# Reshaping a minibinder against a gamma-butyrobetaine hydroxylase-like domain

The binder covers an exposed beta strand on its target, along with a neighboring strand, nearby loops and a tryptophan from a helix. That target is a gamma-butyrobetaine hydroxylase-like N-terminal domain-containing protein from Chloroflexota.

Target sequence: MNLKELPQKITLNKKEQHLEIAWQDGHLSQYPFSLLRAACPCATCRGGHENMRSEPDPLVFDMTLADSPATQVEQVEMAGQYAITIHFQDGHHYGIYTWHFLRLLCPCPSCRSRVQGE

Starting binder, 92 residues: MIEEVLAMLEDLIKIDPDIIEFLEKAVFLYENGGNVKLKYEISKNGKFILYLDKETNTVTIVFERKRDGEEEYDYYTIPIEDFIEIIKILRQ

In silico complex, binder last:
Amino acid sequence: MNLKELPQKITLNKKEQHLEIAWQDGHLSQYPFSLLRAACPCATCRGGHENMRSEPDPLVFDMTLADSPATQVEQVEMAGQYAITIHFQDGHHYGIYTWHFLRLLCPCPSCRSRVQGE
Amino acid sequence: MIEEVLAMLEDLIKIDPDIIEFLEKAVFLYENGGNVKLKYEISKNGKFILYLDKETNTVTIVFERKRDGEEEYDYYTIPIEDFIEIIKILRQ
């Protein structure tokens, strides 16, 4: 495990509708709630168990989701020492967002370039 | 990291002195059992969670602070030996 994928601080901001992760390598990632819902890694959201992957689908960065209970985050919860689950207001909470997954999901220009070049 | 954890726990113990006995019980359970996951509630908007892991010999401490519209989670992983040393310092 490397410092780029180890969180130091996680902030859920419901008023501005984003999740923020400060990583131990000093990088700061900010995830709009709509991006987190679009990228949800659970089997249902990926279209079946055969479509589940440890990395986000790059097409999520092109998606536009309407503001709804499905894109509003109620809380986050630790899933062991390596992930979080995200509880959306529509009751959806089945995705396990590992630190690896979240780091690759970072929407900043630098991280987007790294994912596309890999 | 150890200094940051010590400082946060020192501040919390001023509010709730029972925390030190709770930390000691967590180590006891770890030493005499397996993996440990425990939650401690400090106030209606604050808590911390301990994960003590036998496979890695580490403690992960998650400090949660809740405010209107914002939740913060400070996430620290340290060796179990450092955690035990912190407890000794807190007992002084």

The binder's fourth strand pairs, backbone to backbone, with target Gln8, Ile10 and Leu12. Every structure and binding effect here is a prediction model's presumably sensible estimate, and none has been measured. Each variant is compared with its parent, the best design so far, and its replacements carry forward only if it comes out ahead.

## Tyr51 to Lys and Glu72 to Asp

What follows from changing Tyr51 to Lys on strand 2 and Glu72 to Asp on strand 4? The pair is predicted to impair binding. In the parent, Tyr51 rests against target Gln81, and Glu72 forms a salt bridge with target Lys9. The shorter Asp may reach less well, but the variant cannot be placed reliably, and either replacement could be responsible.

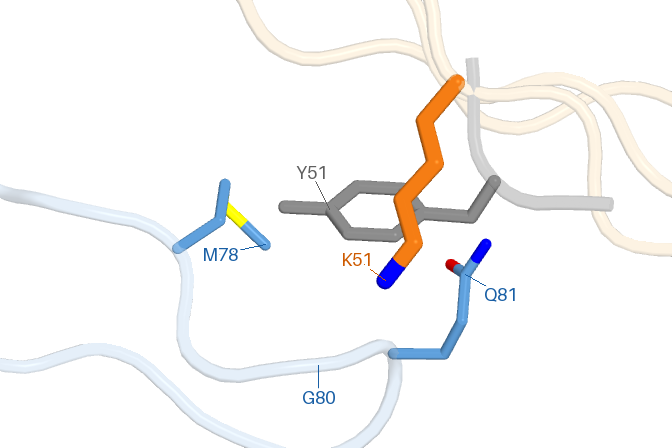
Tyr51 to Lys beside target Met78, Gly80 and Gln81, with the old side chain gray, the new one orange and target residues blue. In every panel, a dashed line is a polar contact in that particular model; the discussion ignores those that don't recur across predictions.

## Glu70 to Lys and Tyr73 to Phe

Do Glu70 to Lys and Tyr73 to Phe, both on strand 4, make a difference? Predicted binding stays about level. Position 70 shifts from target Thr11 to Asn13, while Phe73 keeps target Ile10 but loses Val76. The tyrosine hydroxyl appears dispensable.

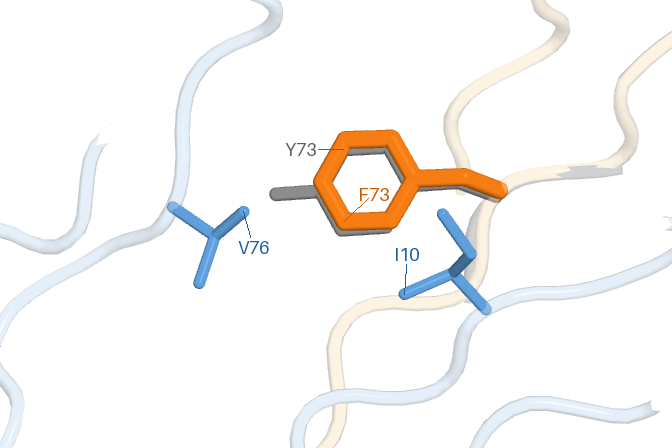
Tyr73 to Phe with target Ile10 and Val76.

## Asp53 to Ser

How does Asp53 to Ser, on strand 2, fare? It roughly ties with the parent in the prediction. Asp53 only grazes target Gln81, so there may be little to lose, though the variant's binding geometry is uncertain.

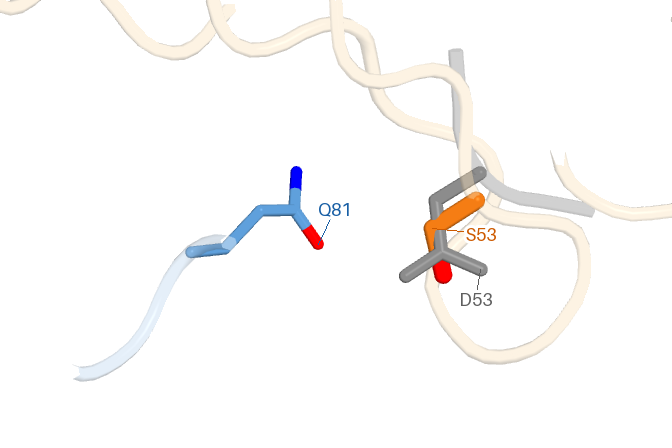
Asp53 to Ser beside target Gln81.

## Glu70 to Arg and Tyr75 to Gly

What about Glu70 to Arg with Tyr75 to Gly, farther along strand 4? This variant is a poorer predicted binder. Tyr75 lies against target Pro7, Met78 and Trp99, a nonpolar patch that glycine has no side chain to cover. That is a plausible cause, but no dependable complex emerges and Arg70 may contribute.

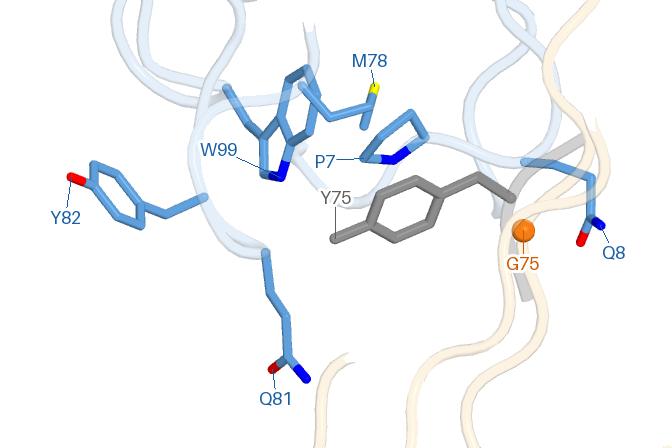
Tyr75 to Gly among target Pro7, Gln8, Met78, Gln81, Tyr82 and Trp99.

## Tyr76 to Arg

Does Tyr76 to Arg, on strand 4, shift the balance? Computed binding hardly moves. Tyrosine brushes target Gln8, whereas arginine hydrogen-bonds to its backbone, perhaps gaining little over a bond to water.

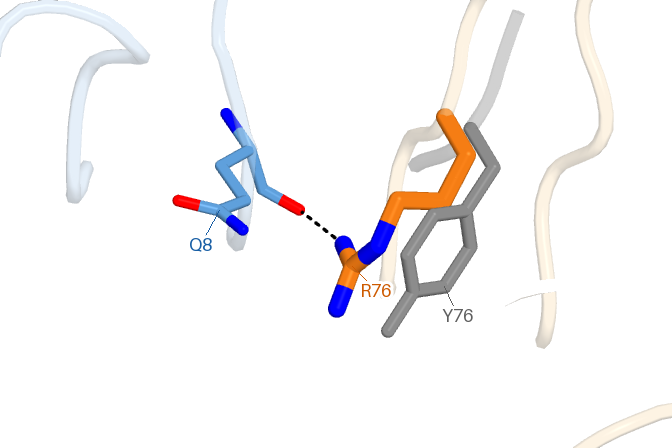
Tyr76 to Arg next to target Gln8.

## Glu70 to Thr and Glu71 to Lys

How does strand 4 respond to Glu70 to Thr and Glu71 to Lys? The variant comes out behind in the prediction. Glu71 forms a salt bridge with target Lys14, so a lysine here could bring repulsion. With two replacements and no trustworthy placement, that remains an inference.

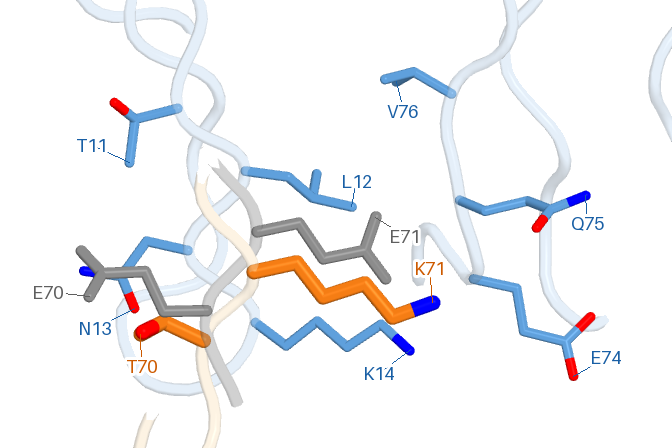
Glu70 to Thr and Glu71 to Lys near target Thr11, Leu12, Asn13, Lys14 and Val76.

## Tyr73 to Arg and Tyr76 to Ile

Where do Tyr73 to Arg and Tyr76 to Ile leave the design? Together they are computed to be unfavorable. Tyr73 contacts target Ile10 and Val76, hydrophobic neighbors that probably suit a charged arginine poorly. The complex is too uncertain to confirm this or to clear Ile76.

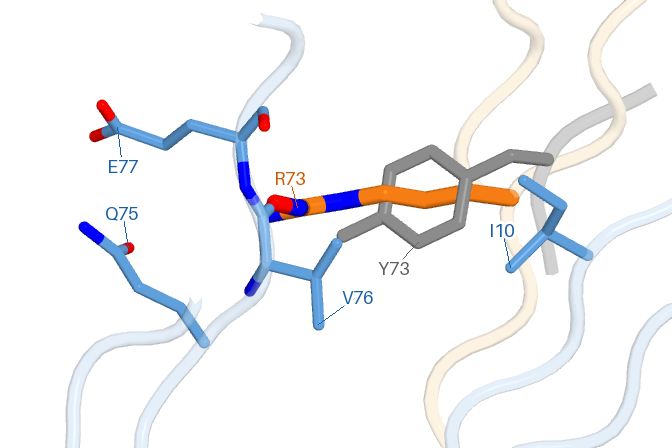
Tyr73 to Arg with target Ile10, Gln75, Val76 and Glu77.

## Tyr73 to Leu and Tyr75 to Ile

What happens with Tyr73 to Leu and Tyr75 to Ile? The pair is predicted to boost binding greatly. Both positions keep their backbone pairing. Leu73 stays against target Ile10, and Ile75 now touches it too, retaining target Pro7 and Trp99 while giving up Met78 and Gln81.

Elsewhere, binder Tyr51 and Glu71 gain hydrogen bonds to the backbones of target Gly80 and Val76, respectively, and the salt bridge to target Lys14 disappears. Smaller aliphatic side chains may let the strands settle together more snugly, though neither replacement can be credited alone. This variant becomes the parent.

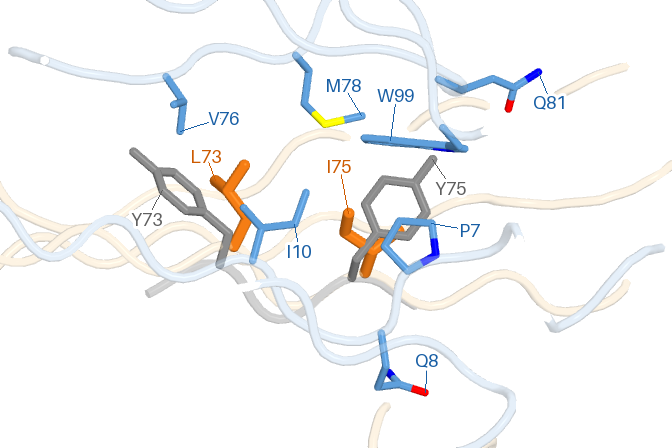
Tyr73 to Leu and Tyr75 to Ile among target Pro7, Ile10, Val76, Met78 and Trp99.

## Glu70 to Pro

What does Glu70 to Pro do at the start of strand 4? It is predicted to diminish binding sharply. Proline only skims target Thr11, and neighboring binder Gly69 loses its backbone hydrogen bond with target Lys14. The rigid ring probably distorts this end of the pairing.

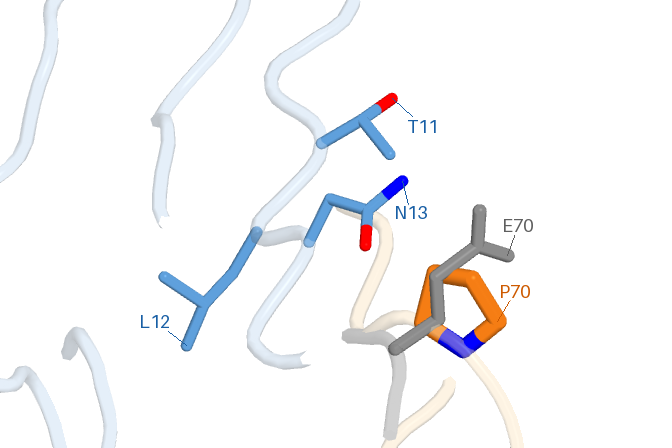
Glu70 to Pro beside target Thr11, Leu12 and Asn13.

## Glu71 to Ser and Ile75 to Ser

How do Glu71 to Ser and Ile75 to Ser compare with the parent? They come out far behind in the prediction. Small, polar serines presumably cannot replace Glu71 against target Leu12, or Ile75 against target Pro7, Ile10 and Trp99. No reliable arrangement is found, and the two effects cannot be separated.

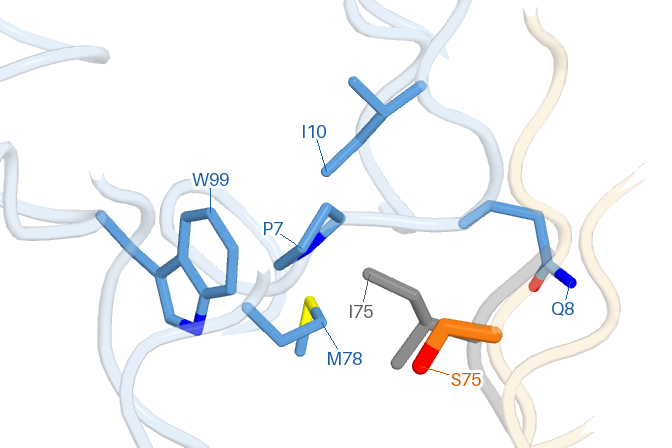
Ile75 to Ser with target Pro7, Gln8, Ile10, Met78 and Trp99.

## Tyr51 to Met

What is the effect of Tyr51 to Met? The result is a poorer predicted binder. Methionine still covers target Met78, Gly80 and Gln81, trading a hydrogen bond to Gly80 for one to Gln81. Elsewhere, binder Asp53 and Glu71 lose hydrogen bonds and Ile75 moves from target Trp99 to Met78, with no single change an obvious cause.

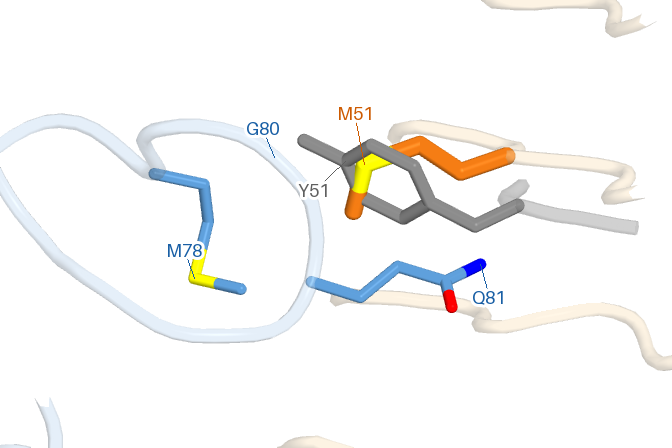
Tyr51 to Met beside target Met78, Gly80 and Gln81.

## Tyr51 to Leu and Lys66 to Arg

And Tyr51 to Leu, combined with Lys66 to Arg on strand 3? Predicted binding is essentially unchanged. Leu51 touches target Met78 and Gln81, while Arg66 finds no lasting partner. The contacts lost elsewhere match those lost with Met51, so they do not explain the different outcomes.

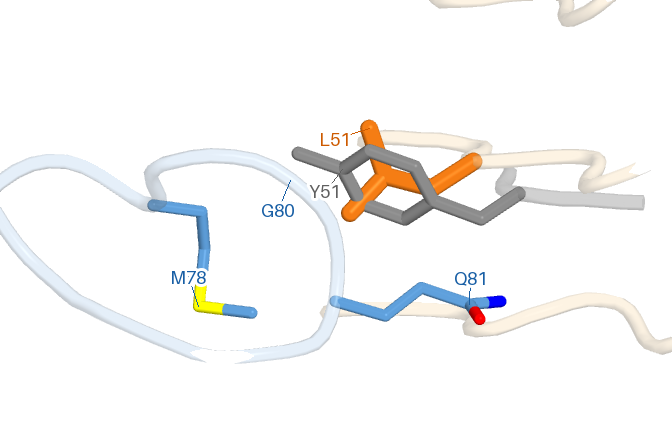
Tyr51 to Leu near target Met78, Gly80 and Gln81.

## Glu71 to Tyr

How does Glu71 to Tyr turn out? It is computed to be unfavorable. The ring lies against target Leu12 and Val76, but the hydrogen bond to the Val76 backbone is gone, and binder Glu70 leaves target Thr11. Added nonpolar contact apparently fails to cover those losses.

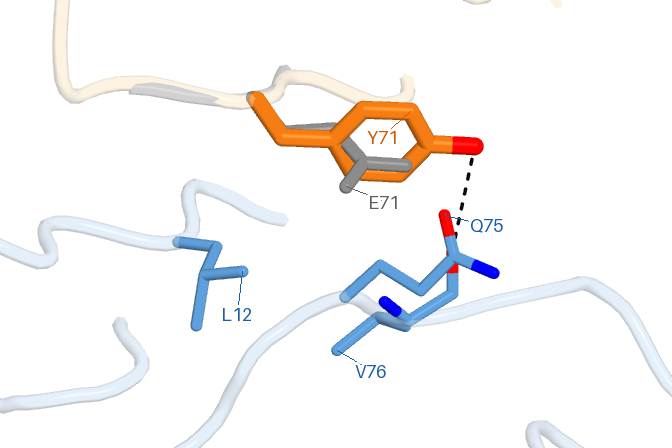
Glu71 to Tyr with target Leu12, Gln75 and Val76.

## Asp53 to Glu

Does lengthening Asp53 to Glu matter? The prediction is about even. Glutamate keeps the hydrogen bond to target Gln81 and adds one to Tyr82, a gain perhaps offset by restraining a more flexible side chain.

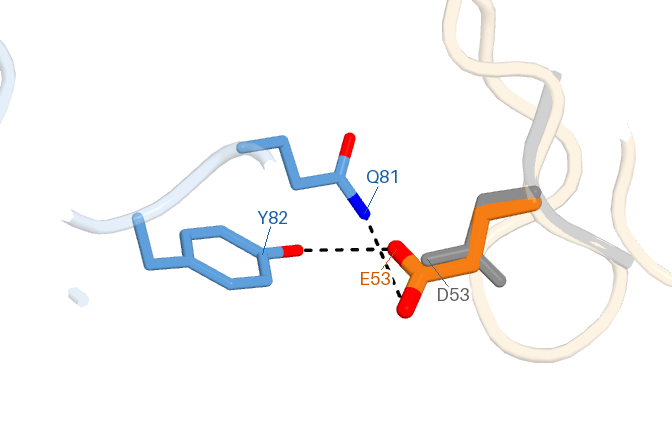
Asp53 to Glu beside target Gln81 and Tyr82.

## Glu71 to Gln

What comes of Glu71 to Gln? It is predicted to improve binding. Glutamine preserves the pairing with target Leu12 and the hydrogen bond to the target Val76 backbone, and now also nestles against Val76. A neutral amide, which can both donate and accept hydrogen bonds, may suit this partly nonpolar spot better than a charge. This variant is the new parent.

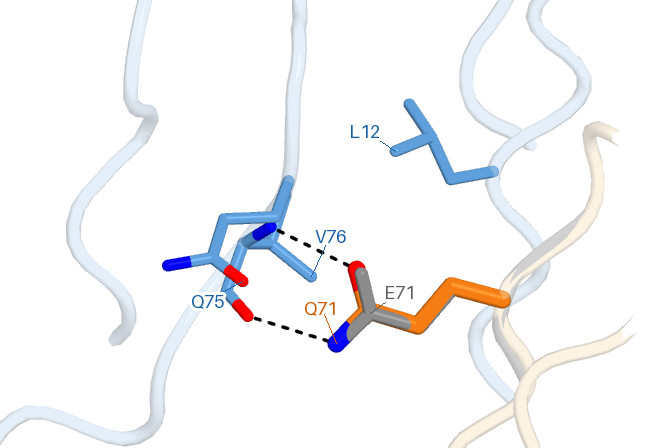
Glu71 to Gln with target Leu12, Gln75 and Val76.

## Lys66 to Arg and Glu72 to Thr

Do Lys66 to Arg and Glu72 to Thr change the picture? The pair is computed to be about neutral. Arg66 hydrogen-bonds to target Gln75, as Lys66 does in this parent, and also leans on it. Thr72 still touches target Lys9 and Thr11 without the salt bridge, suggesting that the bridge is not essential.

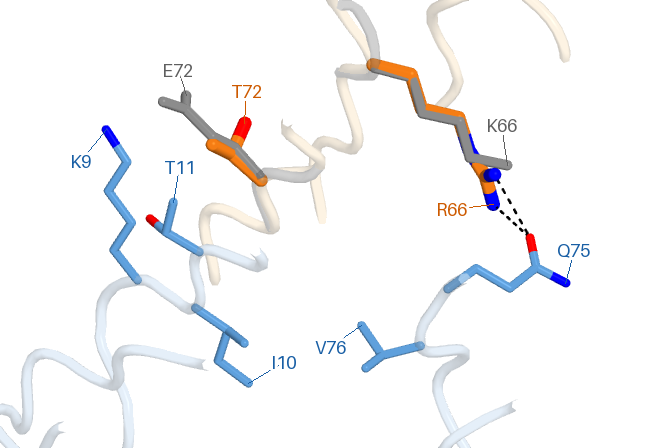
Lys66 to Arg and Glu72 to Thr near target Lys9, Ile10, Thr11, Gln75 and Val76.

## Tyr51 to His and Glu70 to Pro

What if Tyr51 to His accompanies Glu70 to Pro? The variant is a much poorer predicted binder. His51 keeps target Gln81 but loses Met78 and Gly80, and binder Gly69 again loses its bond with target Lys14. Given its earlier effect alone, proline could account for much of the drop.

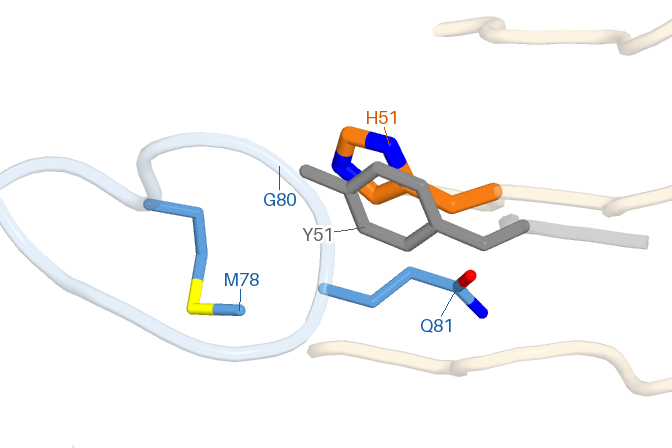
Tyr51 to His beside target Met78, Gly80 and Gln81.

## Asp74 to Ile

How does Asp74 to Ile, on strand 4, perform? It leaves predicted binding much as it was. Aspartate rests against target Lys9, while isoleucine makes only glancing contact with Gln8 and Lys9, so this side chain seems to contribute little.

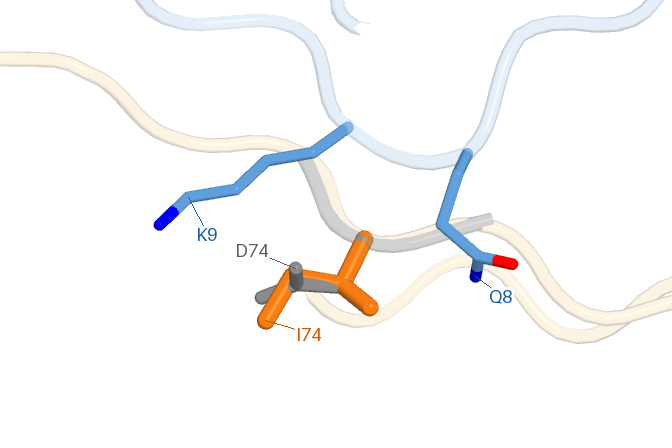
Asp74 to Ile next to target Gln8 and Lys9.

## What this target wants from a binder

The best design carries Glu71 to Gln, Tyr73 to Leu and Tyr75 to Ile. It comes out far ahead of the start in the prediction, with a confidently modelled interface.

Final sequence: MIEEVLAMLEDLIKIDPDIIEFLEKAVFLYENGGNVKLKYEISKNGKFILYLDKETNTVTIVFERKRDGEQELDIYTIPIEDFIEIIKILRQ

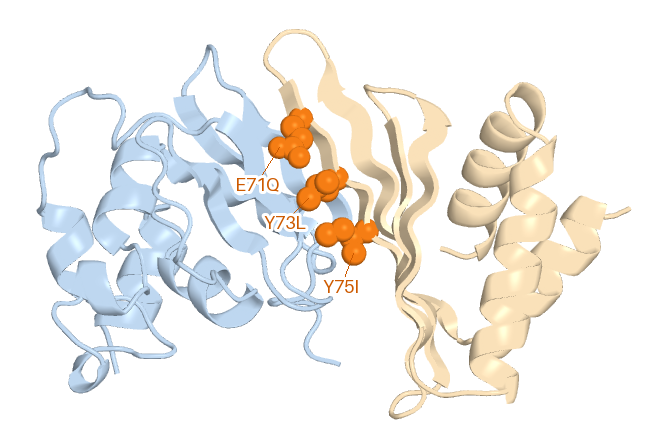
The final complex, with the target pale blue, the binder pale orange and side chains that differ from the start as orange spheres.

The predictions favor unbroken backbone pairing of binder positions 69, 71, 73 and 75 with target Lys14, Leu12, Ile10 and Gln8. They prefer compact hydrophobic side chains, Leu73 and Ile75 together, over the target's Pro7, Ile10 and Trp99 patch, and a neutral glutamine at 71 that both touches and hydrogen-bonds to target Val76. Alongside, binder Tyr51 covers target Met78, Gly80 and Gln81, and Leu appears tolerated in its place. Binder Val62 also contacts that methionine, while Asp53 and Thr60 hydrogen-bond to target Gln81.

Binder positions 53, 66, 72, 74 and 76 accept some replacements with little computed effect. The predictions disfavor Pro70 strongly, and also Tyr71 and Met51. On the less direct evidence of paired replacements, they discourage Lys or Ser at 71, Arg at 73, and Gly or Ser at 75.